# Designing a nanobody against a RelE/ParE family toxin

The binder, a nanobody, covers a largely helical surface of its target, a type II toxin-antitoxin system RelE/ParE family toxin from Streptacidiphilus. A strand and a short loop complete this patch, which mixes hydrophobic and charged side chains.

Target sequence: MSRRLRRRPAQIRFTESARKQVDALTDAEEVRRLDRALNELAIDPEMGVPTRFPLIRDYRNDAEGVRVIYSVSVLRSAILVAYVEA

Starting binder: QVQLQESGGGLVQPGGSLRLSCAASGFIGILYIMNWVRQAPGEGREWVSSISGRDGSTYYADSVKGRFTIARDNVKNTLYLLMDSLKSDDTAVYYCARGLLKYTGPIEKYESWGQGTQVTVSS

Folding the sequences together gives this model.
Amino acid sequence: MSRRLRRRPAQIRFTESARKQVDALTDAEEVRRLDRALNELAIDPEMGVPTRFPLIRDYRNDAEGVRVIYSVSVLRSAILVAYVEA
Amino acid sequence: QVQLQESGGGLVQPGGSLRLSCAASGFIGILYIMNWVRQAPGEGREWVSSISGRDGSTYYADSVKGRFTIARDNVKNTLYLLMDSLKSDDTAVYYCARGLLKYTGPIEKYESWGQGTQVTVSS
């Protein structure tokens, strides 16, 4: 099958605590690395590894020092970010 | 980094319409705010419109509200400015620029800028 068809990226939403974590980042490079991860997750919401909680996933990129804990909606149209490290 | 390139400028009569595009050579980004800024000859830069990468909220200067529409295409990684009901006062070089969402302050804080596209509104 051809993979030229593009999927609509998932909507990214943040819990209040995750939004505060993002707002607390002071280094532009930290923001850029986190943003890259979030954009990848929007395209492929199941990239993070499953946790013991249904629909909650743990994404890590150790080379960039980024971690995102998030939930995926049942239809994979949205993700809710609950925790970030950058 | 991101590199930005504007296109779609040109000469148009008053009352006319144009669509500007800003192609990004990287991702536009959820943690960024994308902006249109214009500069008329001999004047300072004037903020025109912004769109938040986080939630898609749009913002407009009073001088263009109701006439201009900012939009973005996340698949093509492209920012647009749809300009309707153009007036001679809209004549300027239009730039797209990217800033960090958390610094929604002055234009001086924007990180990346395109080279600009000329819009001329003339009868």

Numbering is sequential along each chain, with no antibody scheme. At the start, the binder's CDR1 loop lies against the target helix carrying D35 and L38, CDR2 meets target F14, and CDR3 reaches the stretch from target D23 to V31. Every structure and effect described here comes from a computational model, not from measurement. Each variant is built on the best design so far, the incumbent, and compared with it.

1. What happens when L31F puts an aromatic ring in CDR1? Predicted binding is weaker. Binder L31 nestles among target V22, V31, L34, D35 and L38, and its backbone hydrogen-bonds to D35. With phenylalanine, the model cannot place the binder reliably, which suggests that the ring fits this mostly aliphatic pocket poorly.

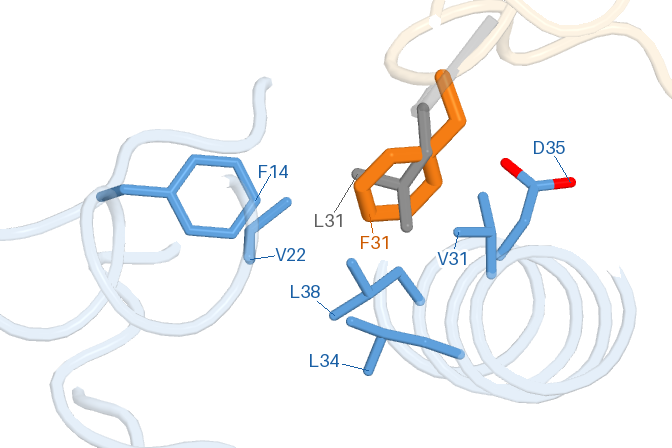
L31F among target V22, V31, L34, D35 and L38, with the old side chain gray, the new one orange and target residues blue. These views use one predicted model apiece and draw its polar contacts as dashes; only those that persist from model to model count as bonds in the text.

2. How does G29S in CDR1 fare together with K102R and E111W in CDR3? The variant scores below the incumbent. Beforehand, binder K102 hydrogen-bonds to the backbone of target D23 and L25, while G29 grazes target D35 and N39, and E111 grazes target A28. Afterwards the binder's position is uncertain, and no single swap can be blamed.

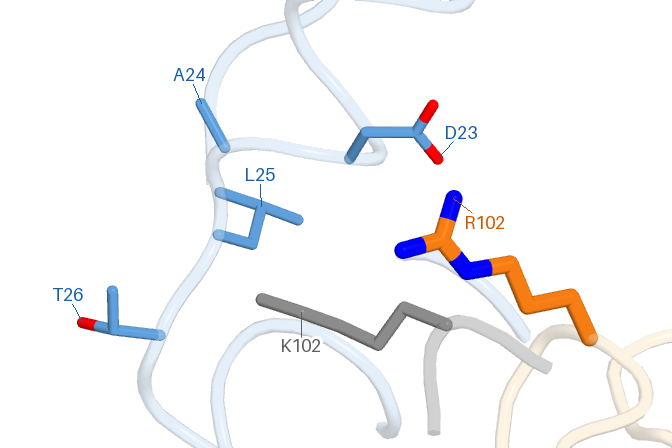
K102R near target D23, L25 and T26, with the variant laid onto the earlier design's pose.

3. What does removing a CDR2 charge with R54M do? It is predicted to boost binding, and the variant becomes the incumbent. The arginine rests against target F14, whereas methionine also reaches target R19 and V22. Next door, binder D55 gains a salt bridge to R19. A flexible, neutral chain probably suits the hydrophobic surface while sparing R19 a positive neighbour.

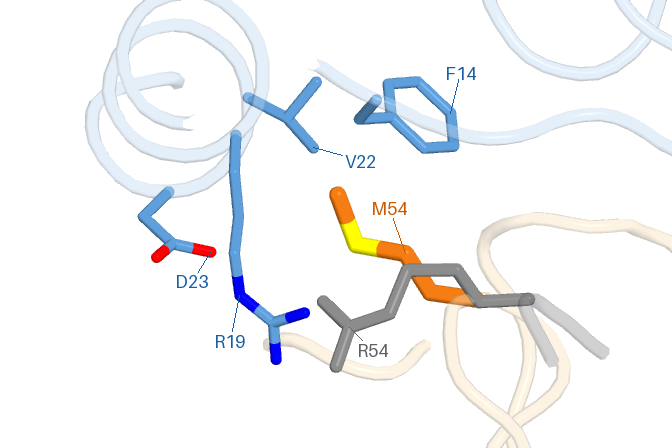
R54M beside target F14, R19, V22 and D23.

4. Does moving a methyl branch in CDR1, as I30L does, matter? By the model, this variant is less likely to bind. Leucine keeps the contact with target I12 and the backbone hydrogen bond to target D35, but loses target F14, L38 and N39. Binder K102 and Y103 also let go of target L25 and T26. Shape seems to count here as well as hydrophobicity.

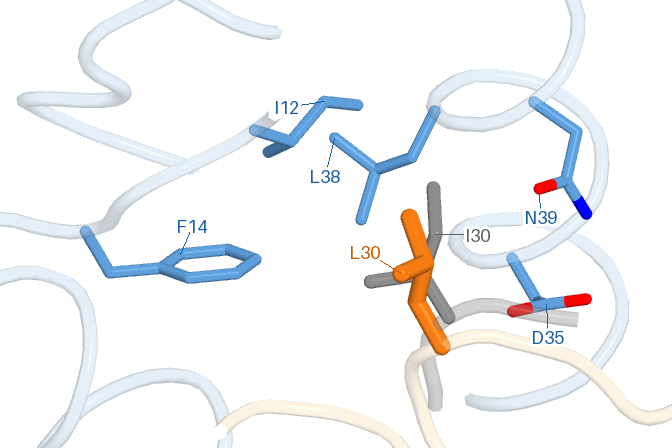
I30L beside target I12, F14, D35, L38 and N39.

5. What if Y103D replaces a CDR3 ring with a short acid? The swap is predicted to be harmless, but brings no gain and is not kept. Binder Y103 hydrogen-bonds to the backbone of target T26, while aspartate has no lasting partner on the target. That bond appears dispensable.

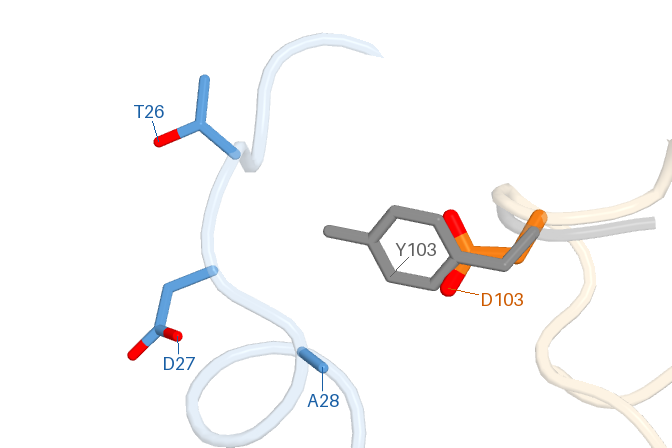
Y103D near target T26, D27 and A28.

6. How does the design respond to P106R in CDR3? Predicted binding is about the same, so the incumbent stays. Neither proline nor arginine holds a contact with the target. Elsewhere, binder K102 stops leaning on target L25 and binder Y103 loses its bond to target T26, at no evident cost.

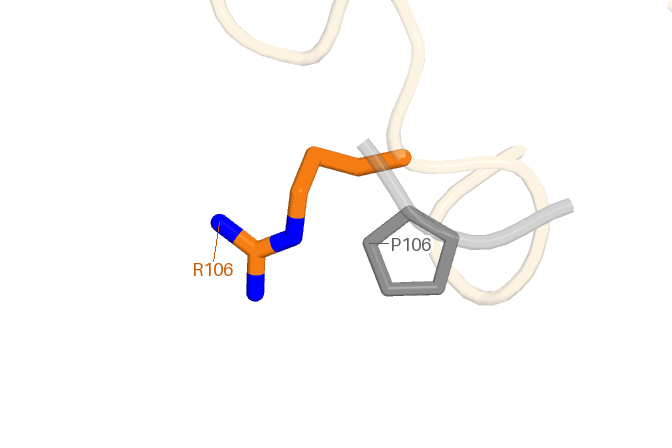
P106R, with no target residue close enough to draw.

7. What comes of combining I33A in CDR1 with Y103D and T104I in CDR3? The variant scores above the incumbent, and all three swaps are carried forward. None of the new residues touches the target consistently, and binder Y103's bond to target T26 is gone. Binder K102 trades its hold on target L25 for contact with target A28. These changes do not explain the gain, and no one swap can take the credit.

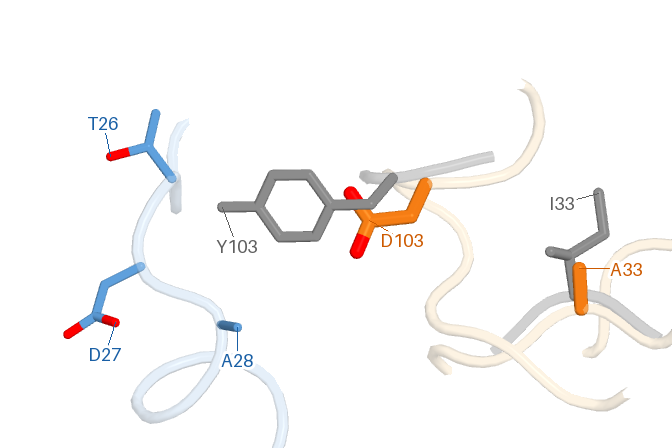
Y103D and I33A, shown with target T26, D27 and A28.

8. What is the effect of L31R, which brings a charge into CDR1? Predicted binding is far weaker. Leucine's snug place among target V22, V31, L34 and L38 gives way to a complex the model cannot settle on. Burying a charge among hydrocarbon side chains is costly, and that is the likely reason.

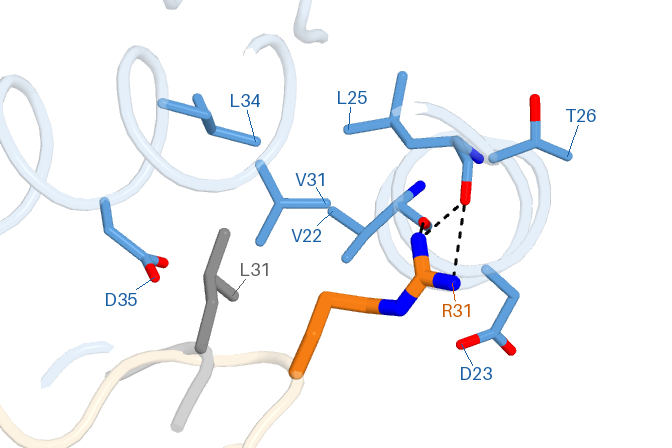
L31R near target V22, V31, L34 and D35.

9. With the incumbent now changed, what does restoring the CDR2 arginine through M54R do? It is predicted to diminish binding. Both side chains lie against target F14 and R19, and arginine adds a salt bridge to target D23. However, it brings its positive charge close to R19, and binder D55 loses its bridge to that residue. Binder K102 also leaves target A28. The new ion pair apparently cannot repay these costs.

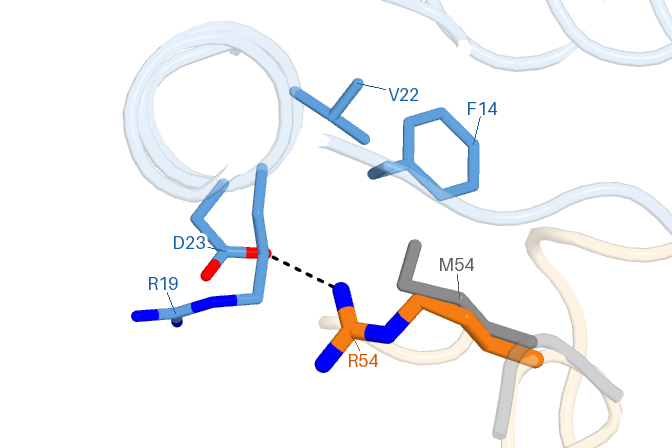
M54R beside target F14, R19, V22 and D23.

10. How does a more polar CDR1, with F27Q, G29K and L31K, perform? It scores far below the incumbent. Before the swaps, binder F27 rests on target N39, G29 skims the same helix, and L31 fills its pocket. After them, no dependable arrangement emerges. A charge at binder position 31 is a plausible cause, given L31R, but this variant does not isolate it.

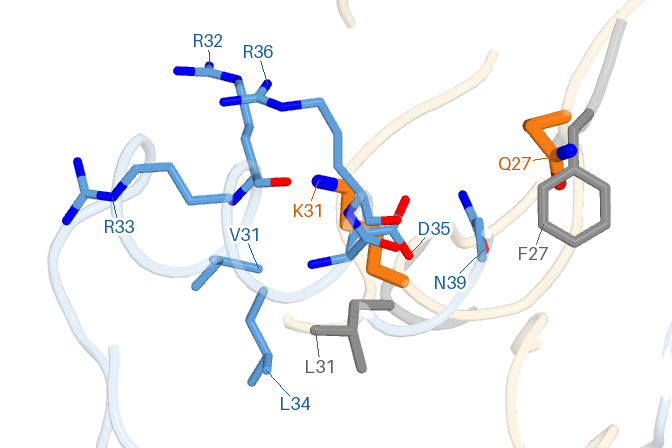
L31K and F27Q near target V31, L34, D35 and N39, with the variant laid onto the earlier design's pose.

11. What about G29E alone in CDR1? The swap is predicted to be harmful. Glutamate, like glycine, only brushes target D35 and N39, so the contacts offer no clear explanation. An acid may be unwelcome near D35, or the loop may need glycine's backbone freedom.

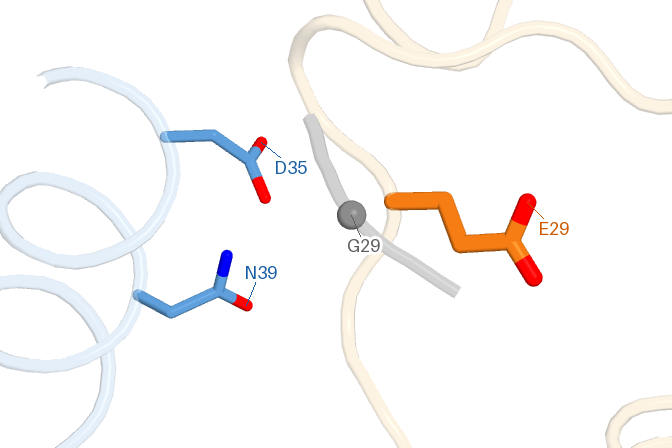
G29E near target D35 and N39.

12. What does the CDR3 swap P106R do on the present incumbent? This time it is predicted to be helpful, and it is kept. The position still has no stable target contact with either side chain, and binder K102 loses its contact with target V31, so the gain is unexplained. The background differs from variant 6 by I33A, Y103D and T104I, which suggests that the swap's value depends on its surroundings.

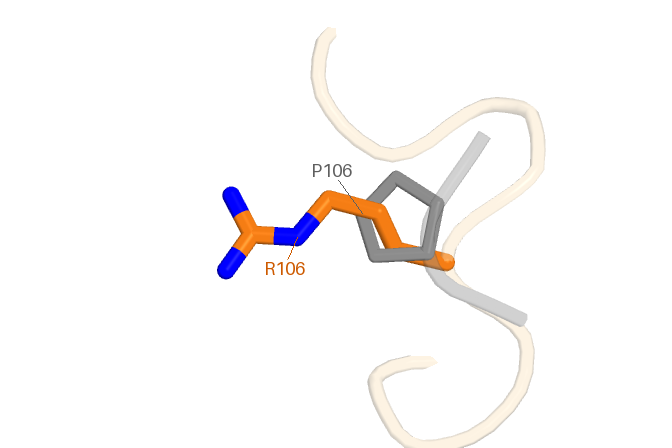
P106R, with no target residue within drawing distance.

13. Where do I28T in CDR1, M54I in CDR2 and I104P in CDR3 lead? By the model, the variant is far less likely to bind. Isoleucine at binder position 54 retains target F14 and R19 but loses V22, while binder L100 gains target V31. Binder positions 28 and 104 have no persistent target contact before or after. Such modest changes hardly account for so large a drop.

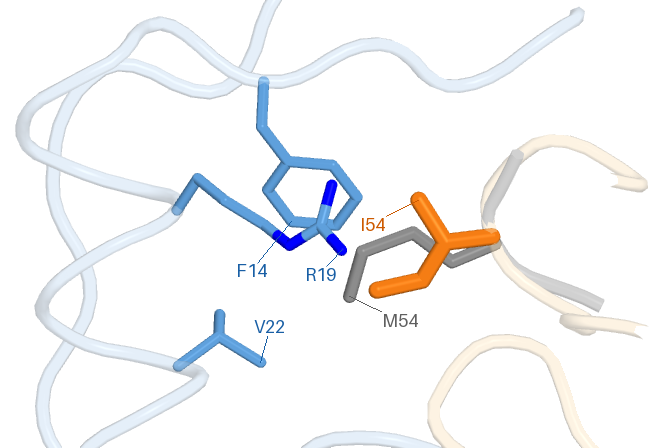
M54I beside target F14, R19 and V22.

14. What follows from G29D and L31V in CDR1, plus K102L in CDR3? Together they are predicted to diminish binding sharply. The binder docks differently, with its position 31 leaving the pocket for target I69, A82 and Y83. Binder position 102 moves from target T26 to T51 and F53, and binder D29 hydrogen-bonds to target T15 and the backbone of S17. The new contacts seem a poor substitute for the old, though the swaps' effects cannot be separated.

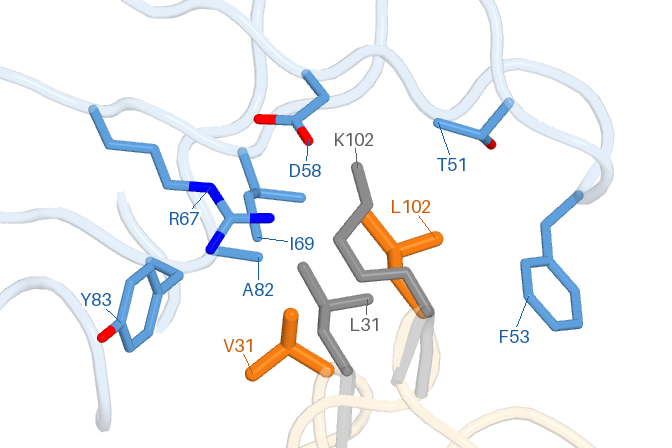
L31V and K102L with target T51, F53, I69, A82 and Y83, the old binder laid onto the new pose.

15. And if M54I in CDR2 comes with D103Y and I107V in CDR3? The variant scores about level with the incumbent and is not adopted. Isoleucine again misses target V22, and binder I30 loses target I12. Meanwhile binder Y103 picks up target A28 and binder L100 picks up target R32; position 107 stays uninvolved. M54I is thus tolerated in some company, hinting that I28T or I104P contributes to the drop in variant 13.

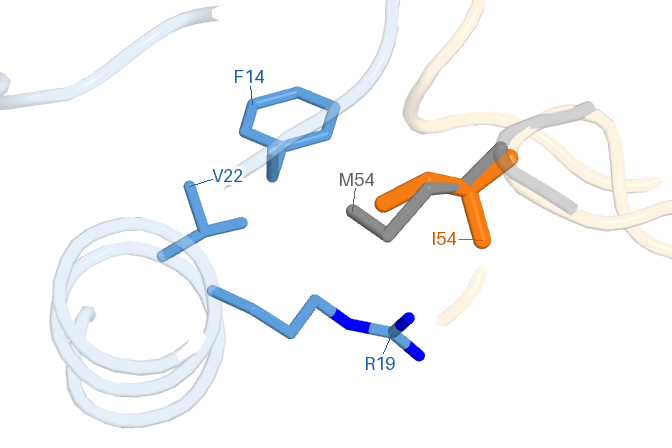
M54I with target F14, R19 and V22.

16. What does stiffening CDR1 with G29P do? Predicted binding is weaker. Glycine's light touch on target D35 and N39 disappears, and the binder shifts. Its I28 takes over the backbone hydrogen bond to D35 from I30 and meets N39, while its Y32 reaches target V31. Binder I30 also loses target I12 and L38. Proline's restricted backbone probably pulls the loop out of register.

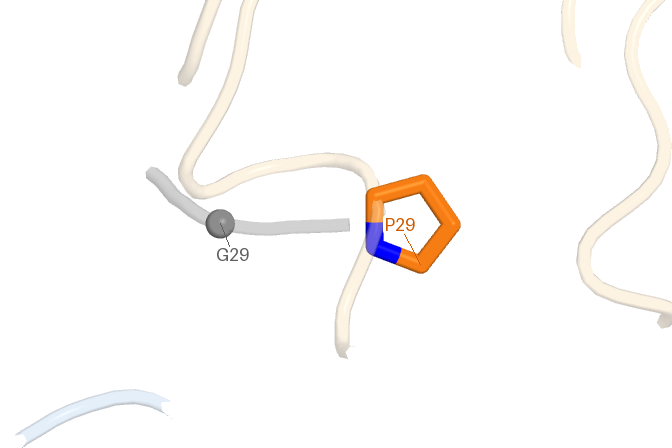
G29P, with the old binder laid onto the new pose and no target residue close enough to draw.

The best design overall is variant 12, carrying I33A, R54M, Y103D, T104I and P106R. Its predicted binding is far stronger than that of the starting binder, although the model is only moderately confident of the interface.

Final binder: QVQLQESGGGLVQPGGSLRLSCAASGFIGILYAMNWVRQAPGEGREWVSSISGMDGSTYYADSVKGRFTIARDNVKNTLYLLMDSLKSDDTAVYYCARGLLKDIGRIEKYESWGQGTQVTVSS

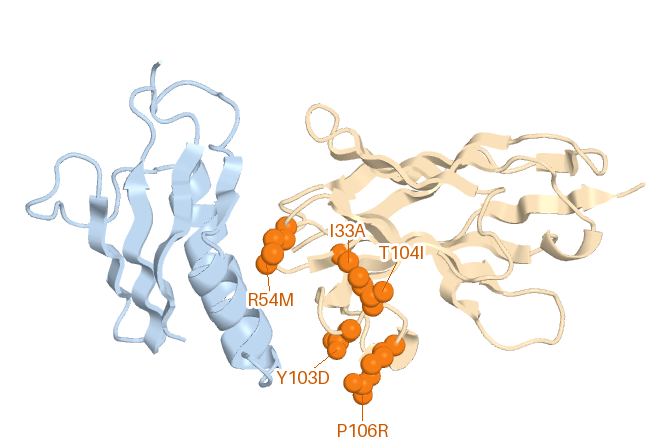
The final complex, with the target pale blue, the binder pale orange and side chains that differ from the start as orange spheres.

For this target, the predictions favor an aliphatic core in CDR1. Binder I30 lies against target I12, F14 and L38, binder L31 sits among target V22, V31, L34 and L38, and both backbones hydrogen-bond to target D35. In CDR2 they favor a neutral, flexible M54 over target F14, R19 and V22, beside an acidic D55 that pairs with R19.

Around this core, binder F27 meets target I43, Y32 meets D35 and L100 meets A28. Binder K102 hydrogen-bonds to the backbone of target T26, and binder E111 forms a salt bridge with target R32. None of these is swapped alone, so their side-chain needs are less certain.

The predictions argue against a ring or positive charge at binder position 31, leucine at 30, arginine at 54, and replacing the glycine at 29. They also favor some swaps without lasting target contacts, notably in CDR3, whose benefit can depend on the rest of the sequence.